Target, thioredoxin from Bacillales: MVKELRANEFDTLVKAEEKPVVLKFTADWCPGCKQLAPIVESVAEELEEEIAFYHVDVDEELEFAQQYQVMSIPTLILFKNGEEADRVTAPEASEEVVRDFSSQ

Starting minibinder: DLSASEVELVRALLRYAELLKRAGEGQVAFDVRFLAKAAERNPPYRDFAREVFEIFDRRGKSDDEIREAARRARDVLRRFREEFLRENQ

Computed backbone of the complex, before any changes:
């Protein structure tokens, strides 16, 4: 299960993490987020030893979303060594797309 | 850097965002909160905030009235979004 990340946990869960980290920016009111959620859960379980996955609730973490200029959801951001390596907004809800994005 | 009237503008937008969430307009509520916080720190965005304020201020606070205001605010919020992304690339 993809766990929630709060903005104050970024330093410990993302910056200090040696594995790549994928953050999924999401909200309960977002239909595309509901479609993507089971796909990300499946990929996260598959890649659990290689990549860390978290979701960020943009209603609870507005300033964090602003810092990363996340204005549309769902958005996935890939971090490597605490720095943004890539992002995708409204990705196709398929395991291949999410896996390929996360593994790059 | 905010005048008293600008503080009240930001606070009003945040209250409208709460009403928008109640009315099932989560996306618009997020957009309005995003705008309010951006306008708090960046004077150029305050004109967008004032446009949104006027749309909501002219209406009642029932869910139906709030959803209608959300529909009318769509263009203003789109223009703000485009401006914000352009300025922060």
């Amino acid at each position: 299960m993809v766990k929630e990340l709060r903005a104050n946990e970024f330093d410990t869960l993302v910056k200090a993490e040696e594995k790549p980290v994928v953050l999924k920016f999401t909200a309960d009111w977002c239909p595309g987020c509901k479609q993507l959620a089971p796909i990300v859960e499946s990929v996260a379980e598959e890649l659990e030893e290689e990549i860390a996955f978290y979701h960020v609730d943009v209603d609870e973490e507005l300033e964090f979303a602003q810092q990363y200029q996340v204005m549309s959801i769902p958005t996935l951001i890939l971090f490597k060594n605490g720095e943004e390596a890539d992002r995708v907004t409204a990705p196709e809800a398929s395991e291949e797309v999410v896996r390929d994005f996360s593994s790059q | 850097d905010l005048s008293a009237s600008e503080v009240e503008l930001v606070r009003a937008l945040l209250r409208y965002a709460e009403l928008l969430k109640r009315a099932g307009e989560g996306q618009v509520a997020f957009d309005v909160r995003f705008l309010a916080k951006a306008a708090e720190r960046n004077p150029p965005y305050r004109d967008f905030a004032r446009e949104v304020f006027e749309i909501f201020d002219r209406r009642g606070k029932s869910d139906d009235e709030i959803r209608e205001a959300a529909r009318r605010a769509r263009d203003v919020l789109r223009r703000f979004r485009e401006e914000f992304l352009r300025e922060n690339q």

All structures and binding outcomes described here were predicted by computation, and none was measured.

## Variant 1

The binder's phenylalanine 34 was changed to glutamine, phenylalanine 84 to tyrosine and leucine 85 to alanine. All three had touched target Met71, with Phe34 also meeting Leu62 and Gln66, and Phe84 meeting Gln69. The variant was expected to be a much weaker binder than the starting design, which remained the incumbent. Gln34 added hydrogen bonds to target Gln66 and the Val70 backbone, Tyr84 kept its predecessor's partners, and Ala85 lost contact. The polar gains probably did not repay the loss of hydrophobic packing.

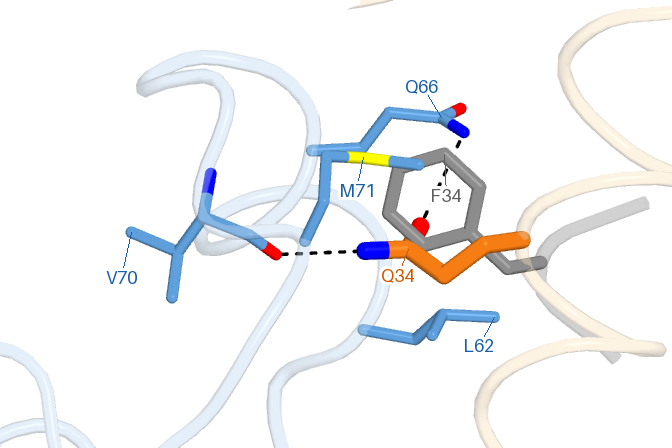
Phenylalanine 34 (gray) to glutamine (orange), with target Leu62, Gln66, Val70 and Met71 (blue). Only one of the repeated predictions is pictured each time, with dashes for its possible hydrogen bonds; the description keeps to bonds found in a majority of the models.

## Variant 2

The substitutions were glutamine 27 to glycine, aspartate 31 to glycine and phenylalanine 84 to tryptophan. On the target, Gln27 had rested against Trp29, Asp31 had grazed Met71, and Phe84 had met Gln69 and Met71. A much weaker binder was predicted. Both glycines largely lost contact, and Trp84 retained only Met71. Glycine favors flexibility, so helix 2 may also have been destabilized.

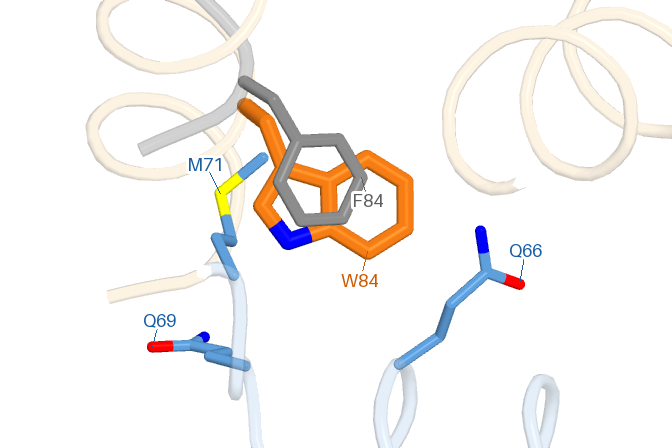
Phenylalanine 84 to tryptophan, with target Gln66, Gln69 and Met71.

## Variant 3

This variant changed phenylalanine 30 to tyrosine, lysine 37 to glutamate and phenylalanine 84 to leucine. Phe30 had sat among target Trp29, Val58, Leu62 and Met71, Lys37 against Leu62, and Phe84 against Gln69 and Met71. It was expected to be a weaker binder. Tyr30 added a hydrogen bond to the target's Val70 backbone and Glu37 reached Gln66, but Leu84 only brushed its partners. Nearby packing shifted, with binder Leu85 leaving Met71. Reduced contact from helix 4 may have outweighed the gains.

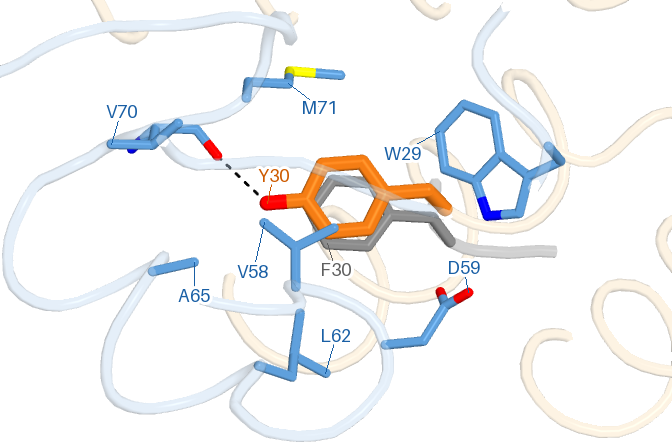
Phenylalanine 30 to tyrosine, with target residues including Trp29, Val58, Leu62, Val70 and Met71.

## Variant 4

Lysine 37 was changed to leucine, glutamate 82 to alanine and glutamate 87 to arginine. Only Lys37 had made steady contact, with target Leu62. Expected to be a much stronger binder, this variant became the incumbent, and all three substitutions were carried forward. Leu37 lay across target Leu62, Glu63 and Gln66, while binder Arg41 and Phe84 gained packing against Glu63 and Gln66, respectively. A compact hydrophobic side chain plausibly suited this target helix, although the other two substitutions, still without steady contact, could have helped indirectly.

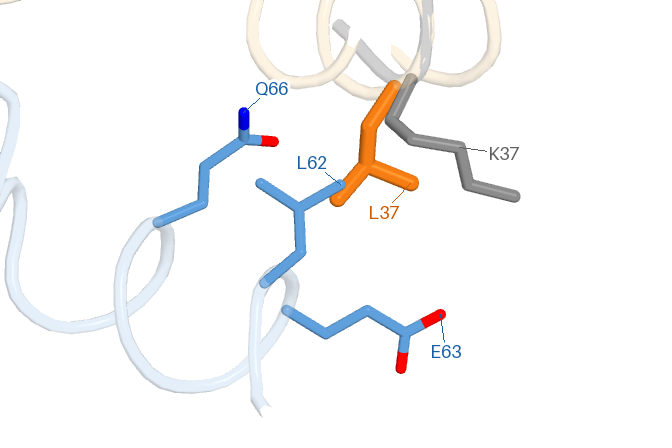
Lysine 37 to leucine, with target Leu62, Glu63 and Gln66.

## Variant 5

Phenylalanine 34 to asparagine was paired with leucine 37 to tyrosine. Both original residues had touched target Leu62 and Gln66, with Phe34 also on Met71 and Leu37 on Glu63. The prediction was a much weaker binder than the new incumbent. Neither replacement reached Leu62, and binder Arg41 lost its salt bridge to Glu63. Both losses probably contributed, despite an added hydrogen bond from Asn34 to Gln66.

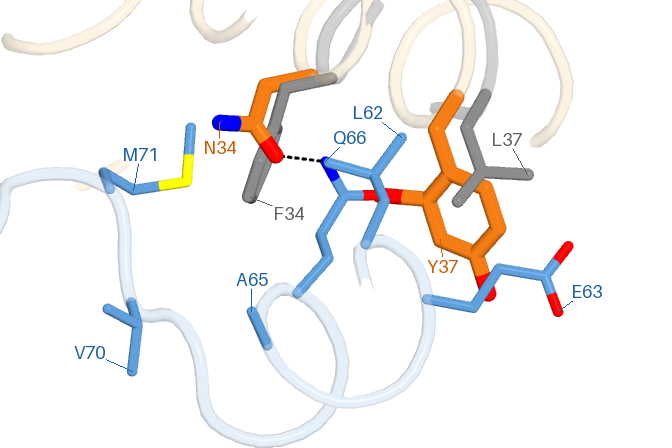
Phenylalanine 34 to asparagine and leucine 37 to tyrosine, with target residues including Leu62, Glu63, Gln66 and Met71.

## Variant 6

Glutamine 27, which lay against target Trp29, was changed to glutamate, and leucine 37, which spanned Leu62, Glu63 and Gln66, to phenylalanine. The result was expected to be a much weaker binder. Glu27 still met Trp29, whereas Phe37 kept only Leu62. This suggested that shape mattered at position 37, where a flat ring may have fitted less well than branched leucine.

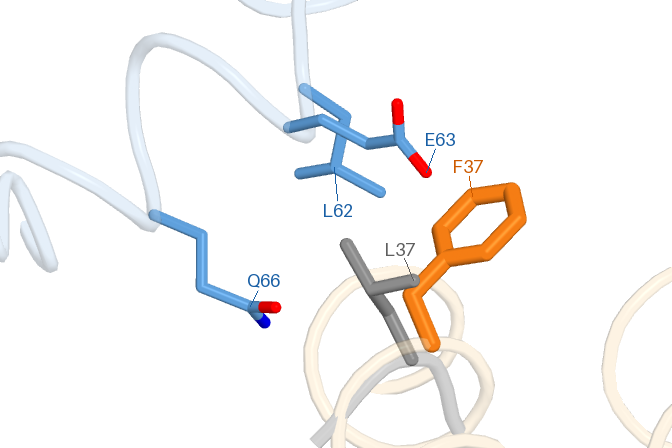
Leucine 37 to phenylalanine, with target Leu62, Glu63 and Gln66.

## Variant 7

Here phenylalanine 30 went to leucine and leucine 37 to tyrosine. Phe30 had contacted target Trp29, Val58, Leu62 and Met71, and Leu37 had covered Leu62, Glu63 and Gln66. Modelling indicated a far weaker binder. Both positions lost Leu62, and Leu30 also lost Met71, although binder Phe34 picked up target Ala65 and Val70. Leucine was probably too small to span the hydrophobic patch, but its effect could not be separated from the tyrosine's.

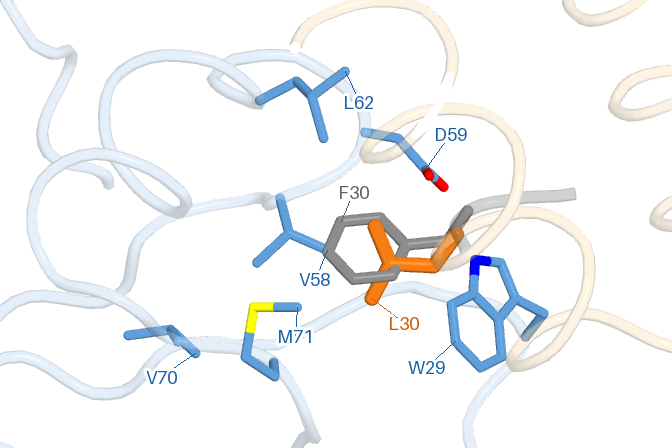
Phenylalanine 30 to leucine, with target residues including Trp29, Val58, Leu62 and Met71.

## Variant 8

In helix 4, phenylalanine 80 was changed to isoleucine, arginine 81 to histidine and asparagine 88 to aspartate. The first two had pressed against target Met71, while Asn88 had met Gln69 through packing and a backbone hydrogen bond. The variant was expected to be a much weaker binder. His81 still touched Met71, but Ile80 and Asp88 made no lasting contact, which likely loosened this helix's hold.

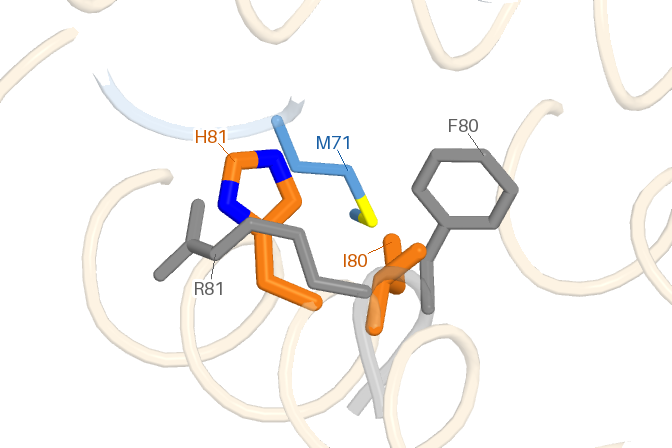
Arginine 81 to histidine and phenylalanine 80 to isoleucine, with target Met71.

## Variant 9

The substitutions were arginine 33 to proline, alanine 38 to leucine and phenylalanine 84 to arginine. Arg33 had formed a hydrogen bond and a salt bridge with target Asp59 and touched Leu62. Ala38 had grazed target Gln66, and Phe84 had met Gln66, Gln69 and Met71. A much weaker binder was expected. The variant could not be placed reliably on the target, so its contacts were unknown. Proline, which lacks a backbone amide hydrogen, may have disrupted helix 2.

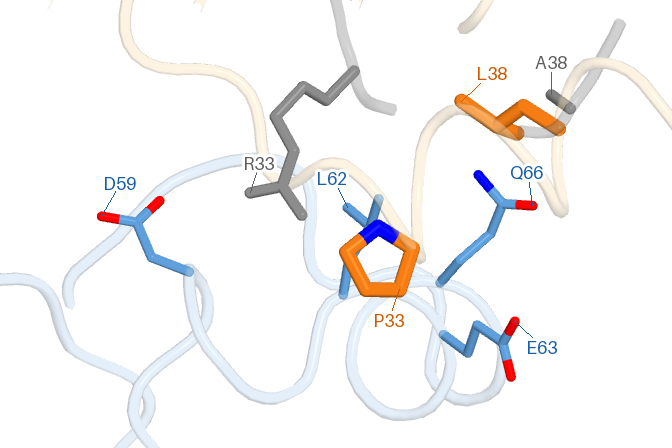
Arginine 33 to proline and alanine 38 to leucine, overlaid on the incumbent's pose, with target Asp59, Leu62, Glu63 and Gln66.

## Variant 10

This variant changed glutamine 27 to phenylalanine, phenylalanine 34 to threonine and leucine 85 to serine. On the target, Gln27 had touched Trp29, Phe34 had spanned Leu62, Gln66 and Met71, and Leu85 had met Met71. It was predicted to be a far weaker binder. Phe27 extended to target Cys30 and Pro31, but Thr34 lost packing against Leu62 and Gln66, and Ser85 left Met71. The smaller polar residues apparently gave up more than the new ring supplied.

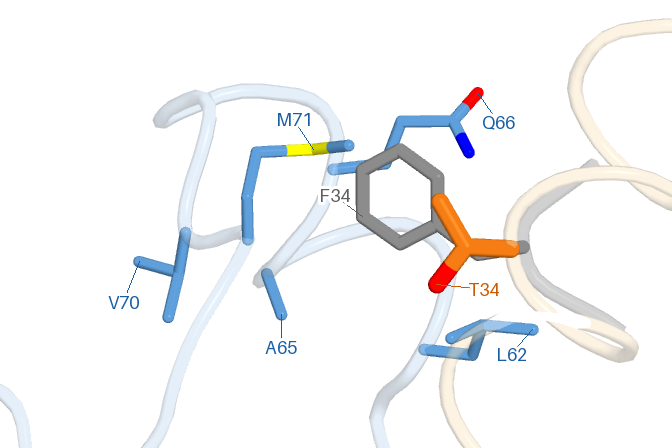
Phenylalanine 34 to threonine, with target Leu62, Ala65, Gln66, Val70 and Met71.

## Variant 11

Phenylalanine 34, which covered target Leu62, Gln66 and Met71, was changed to valine, and arginine 41, the salt-bridge partner of target Glu63, to aspartate. The pair was expected to give a much weaker binder. Val34 retained only Met71, Asp41 lost contact, and binder Leu37 came away from Glu63 and Gln66. Lost bulk and a negative charge near Glu63 were both plausible causes.

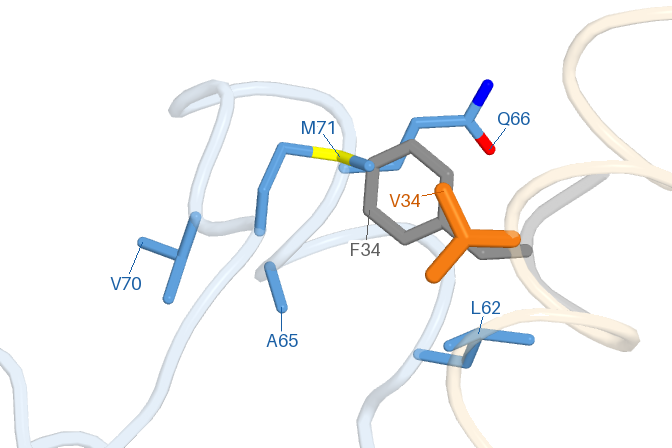
Phenylalanine 34 to valine, with target Leu62, Ala65, Gln66, Val70 and Met71.

## Variant 12

Glutamine 27 to glutamate was combined with aspartate 31 to leucine. Gln27 had rested on target Trp29, and Asp31 had only skimmed Met71. This variant was expected to be a stronger binder and became the incumbent, carrying both substitutions forward. Glu27 kept the Trp29 contact, while Leu31 now packed against Met71. Replacing a carboxylate with a hydrocarbon beside methionine was the likelier benefit, though neither substitution was tested alone.

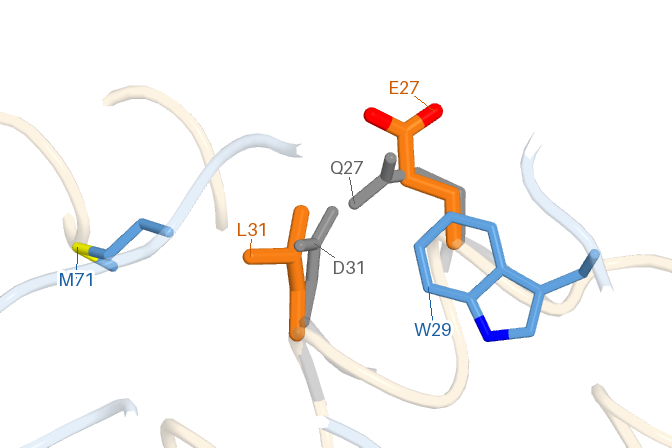
Glutamine 27 to glutamate and aspartate 31 to leucine, with target Trp29 and Met71.

## Variant 13

Arginine 33 was changed to serine and arginine 41 to lysine. Arg33 had hydrogen-bonded to the target's Asp59 backbone and leaned on Leu62, while Arg41 had paired with Glu63. Relative to the new incumbent, a weaker binder was expected. Lys41 preserved the salt bridge, but Ser33 lost the hydrogen bond and scarcely reached Leu62, suggesting that serine was too short.

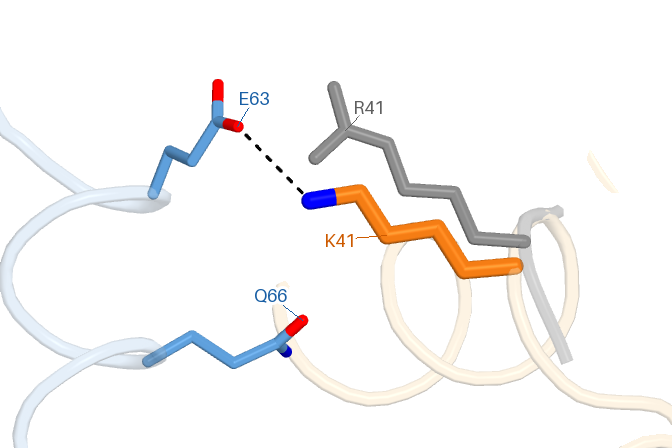
Arginine 41 to lysine, with target Glu63 and Gln66.

## Variant 14

Arginine 41 to lysine was next paired with aspartate 57 to glutamate. Arg41 had bridged to target Glu63, whereas Asp57, in helix 3, had no steady partner on the target. Predicted binding was about the same, and the incumbent stayed. Glu57 made no contact, and Lys41 lost the bridge and merely brushed target Gln66, implying that the bridge contributed little.

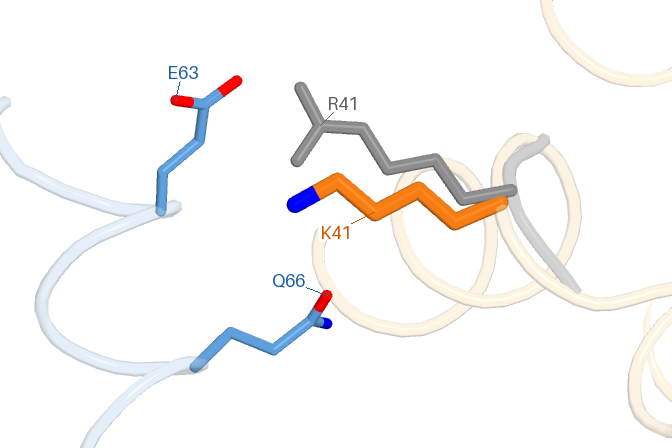
Arginine 41 to lysine, shown with target Glu63 and Gln66.

## Variant 15

This variant changed arginine 41, the partner of target Glu63, to lysine, and the binder's arginine 59, a loop residue outside the interface, to glycine. It was expected to be a comparable binder and was not adopted. Lys41 formed the salt bridge, Gly59 stayed clear, and binder Leu31 lost its packing against target Met71 at no evident cost. The repeated tolerance of lysine pointed to Ser33 as the likely liability in variant 13.

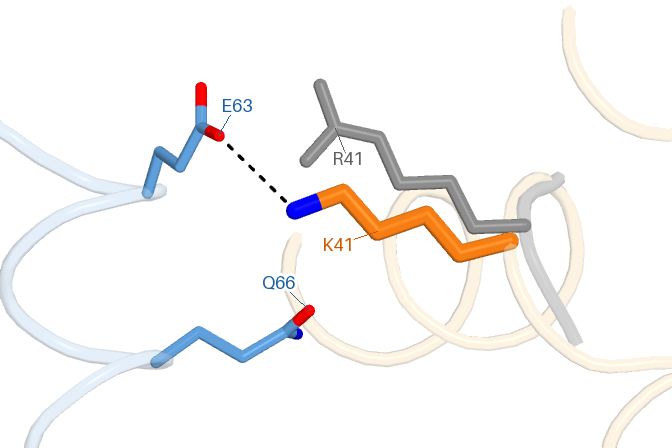
Target Glu63 and Gln66 with the substitution of arginine 41 to lysine.

## Variant 16

Aspartate 47 in helix 3 was changed to glycine, and glutamate 83 in helix 4 to aspartate. Neither had steadily touched the target. The variant was expected to be neither a stronger nor a weaker binder, leaving the incumbent in place. Both replacements remained outside the interface, which probably explained the tolerance.

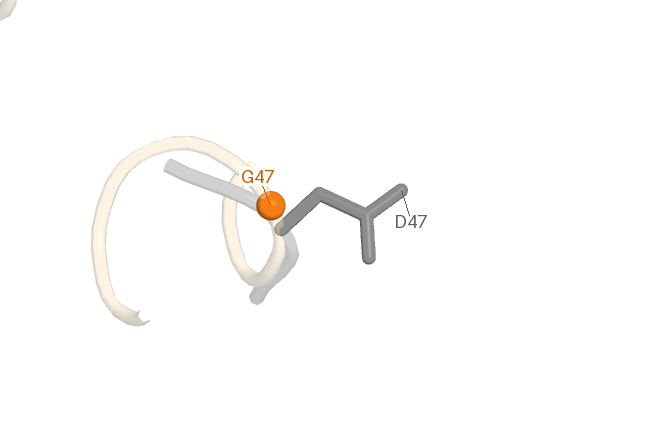
Aspartate 47 to glycine, with no target residue near enough to draw.

## Variant 17

The binder's alanine 4 was changed to glycine, serine 62 to threonine and isoleucine 66 to methionine. They lay in helix 1, a loop and helix 4, all without lasting target contact. An essentially equivalent binder was predicted, and the incumbent was retained. None of the new residues engaged the target, so the interface was presumably undisturbed.

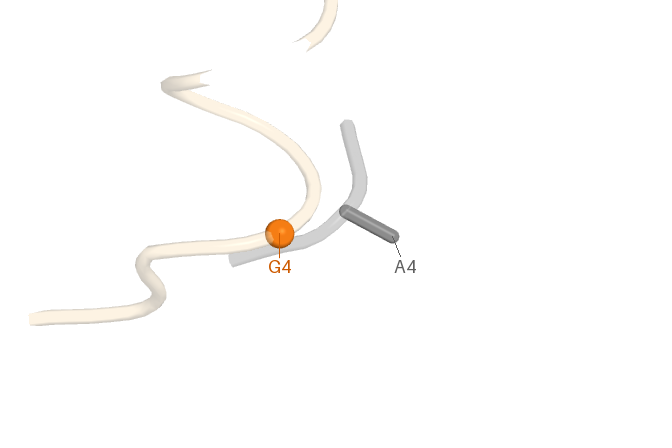
Alanine 4 to glycine, with no target residue near enough to draw.

## Final design

Variant 12 was the best overall and was expected to be a much stronger binder than the starting design, with a confidently modelled interface. It carried glutamine 27 to glutamate, aspartate 31 to leucine, lysine 37 to leucine, glutamate 82 to alanine and glutamate 87 to arginine.

Final sequence: DLSASEVELVRALLRYAELLKRAGEGEVAFLVRFLALAAERNPPYRDFAREVFEIFDRRGKSDDEIREAARRARDVLRRFRAEFLRRNQ

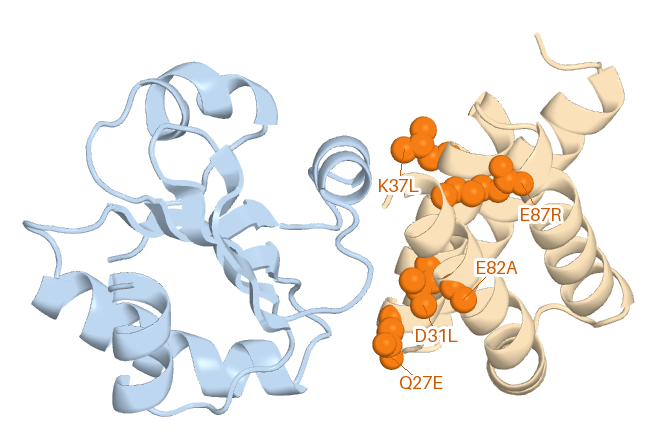
The final complex, with the target pale blue, the binder pale orange and side chains that differ from the start as orange spheres.

The predictions favored hydrophobic coverage of target Leu62 and Met71. On binder helix 2, this meant phenylalanines at 30 and 34 and leucines at 31 and 37. On helix 4, Phe80, Arg81, Phe84 and Leu85 gathered around Met71, while Asn88 met target Gln69. Among the other polar positions, the models favored arginine at 33 to reach target Asp59, and accepted arginine or lysine at 41 near Glu63 and glutamine or glutamate at 27 against Trp29.

Variants were disfavored when they carried smaller or polar residues at 34 or 85, aromatic rings at 37, replacements for Phe30, Phe80 or Phe84, aspartate at 41, or glycine or proline in helix 2. Because substitutions came in groups, these individual preferences remained inferences. Overall, the predictions favored keeping well-fitted nonpolar packing over trading it for extra hydrogen bonds.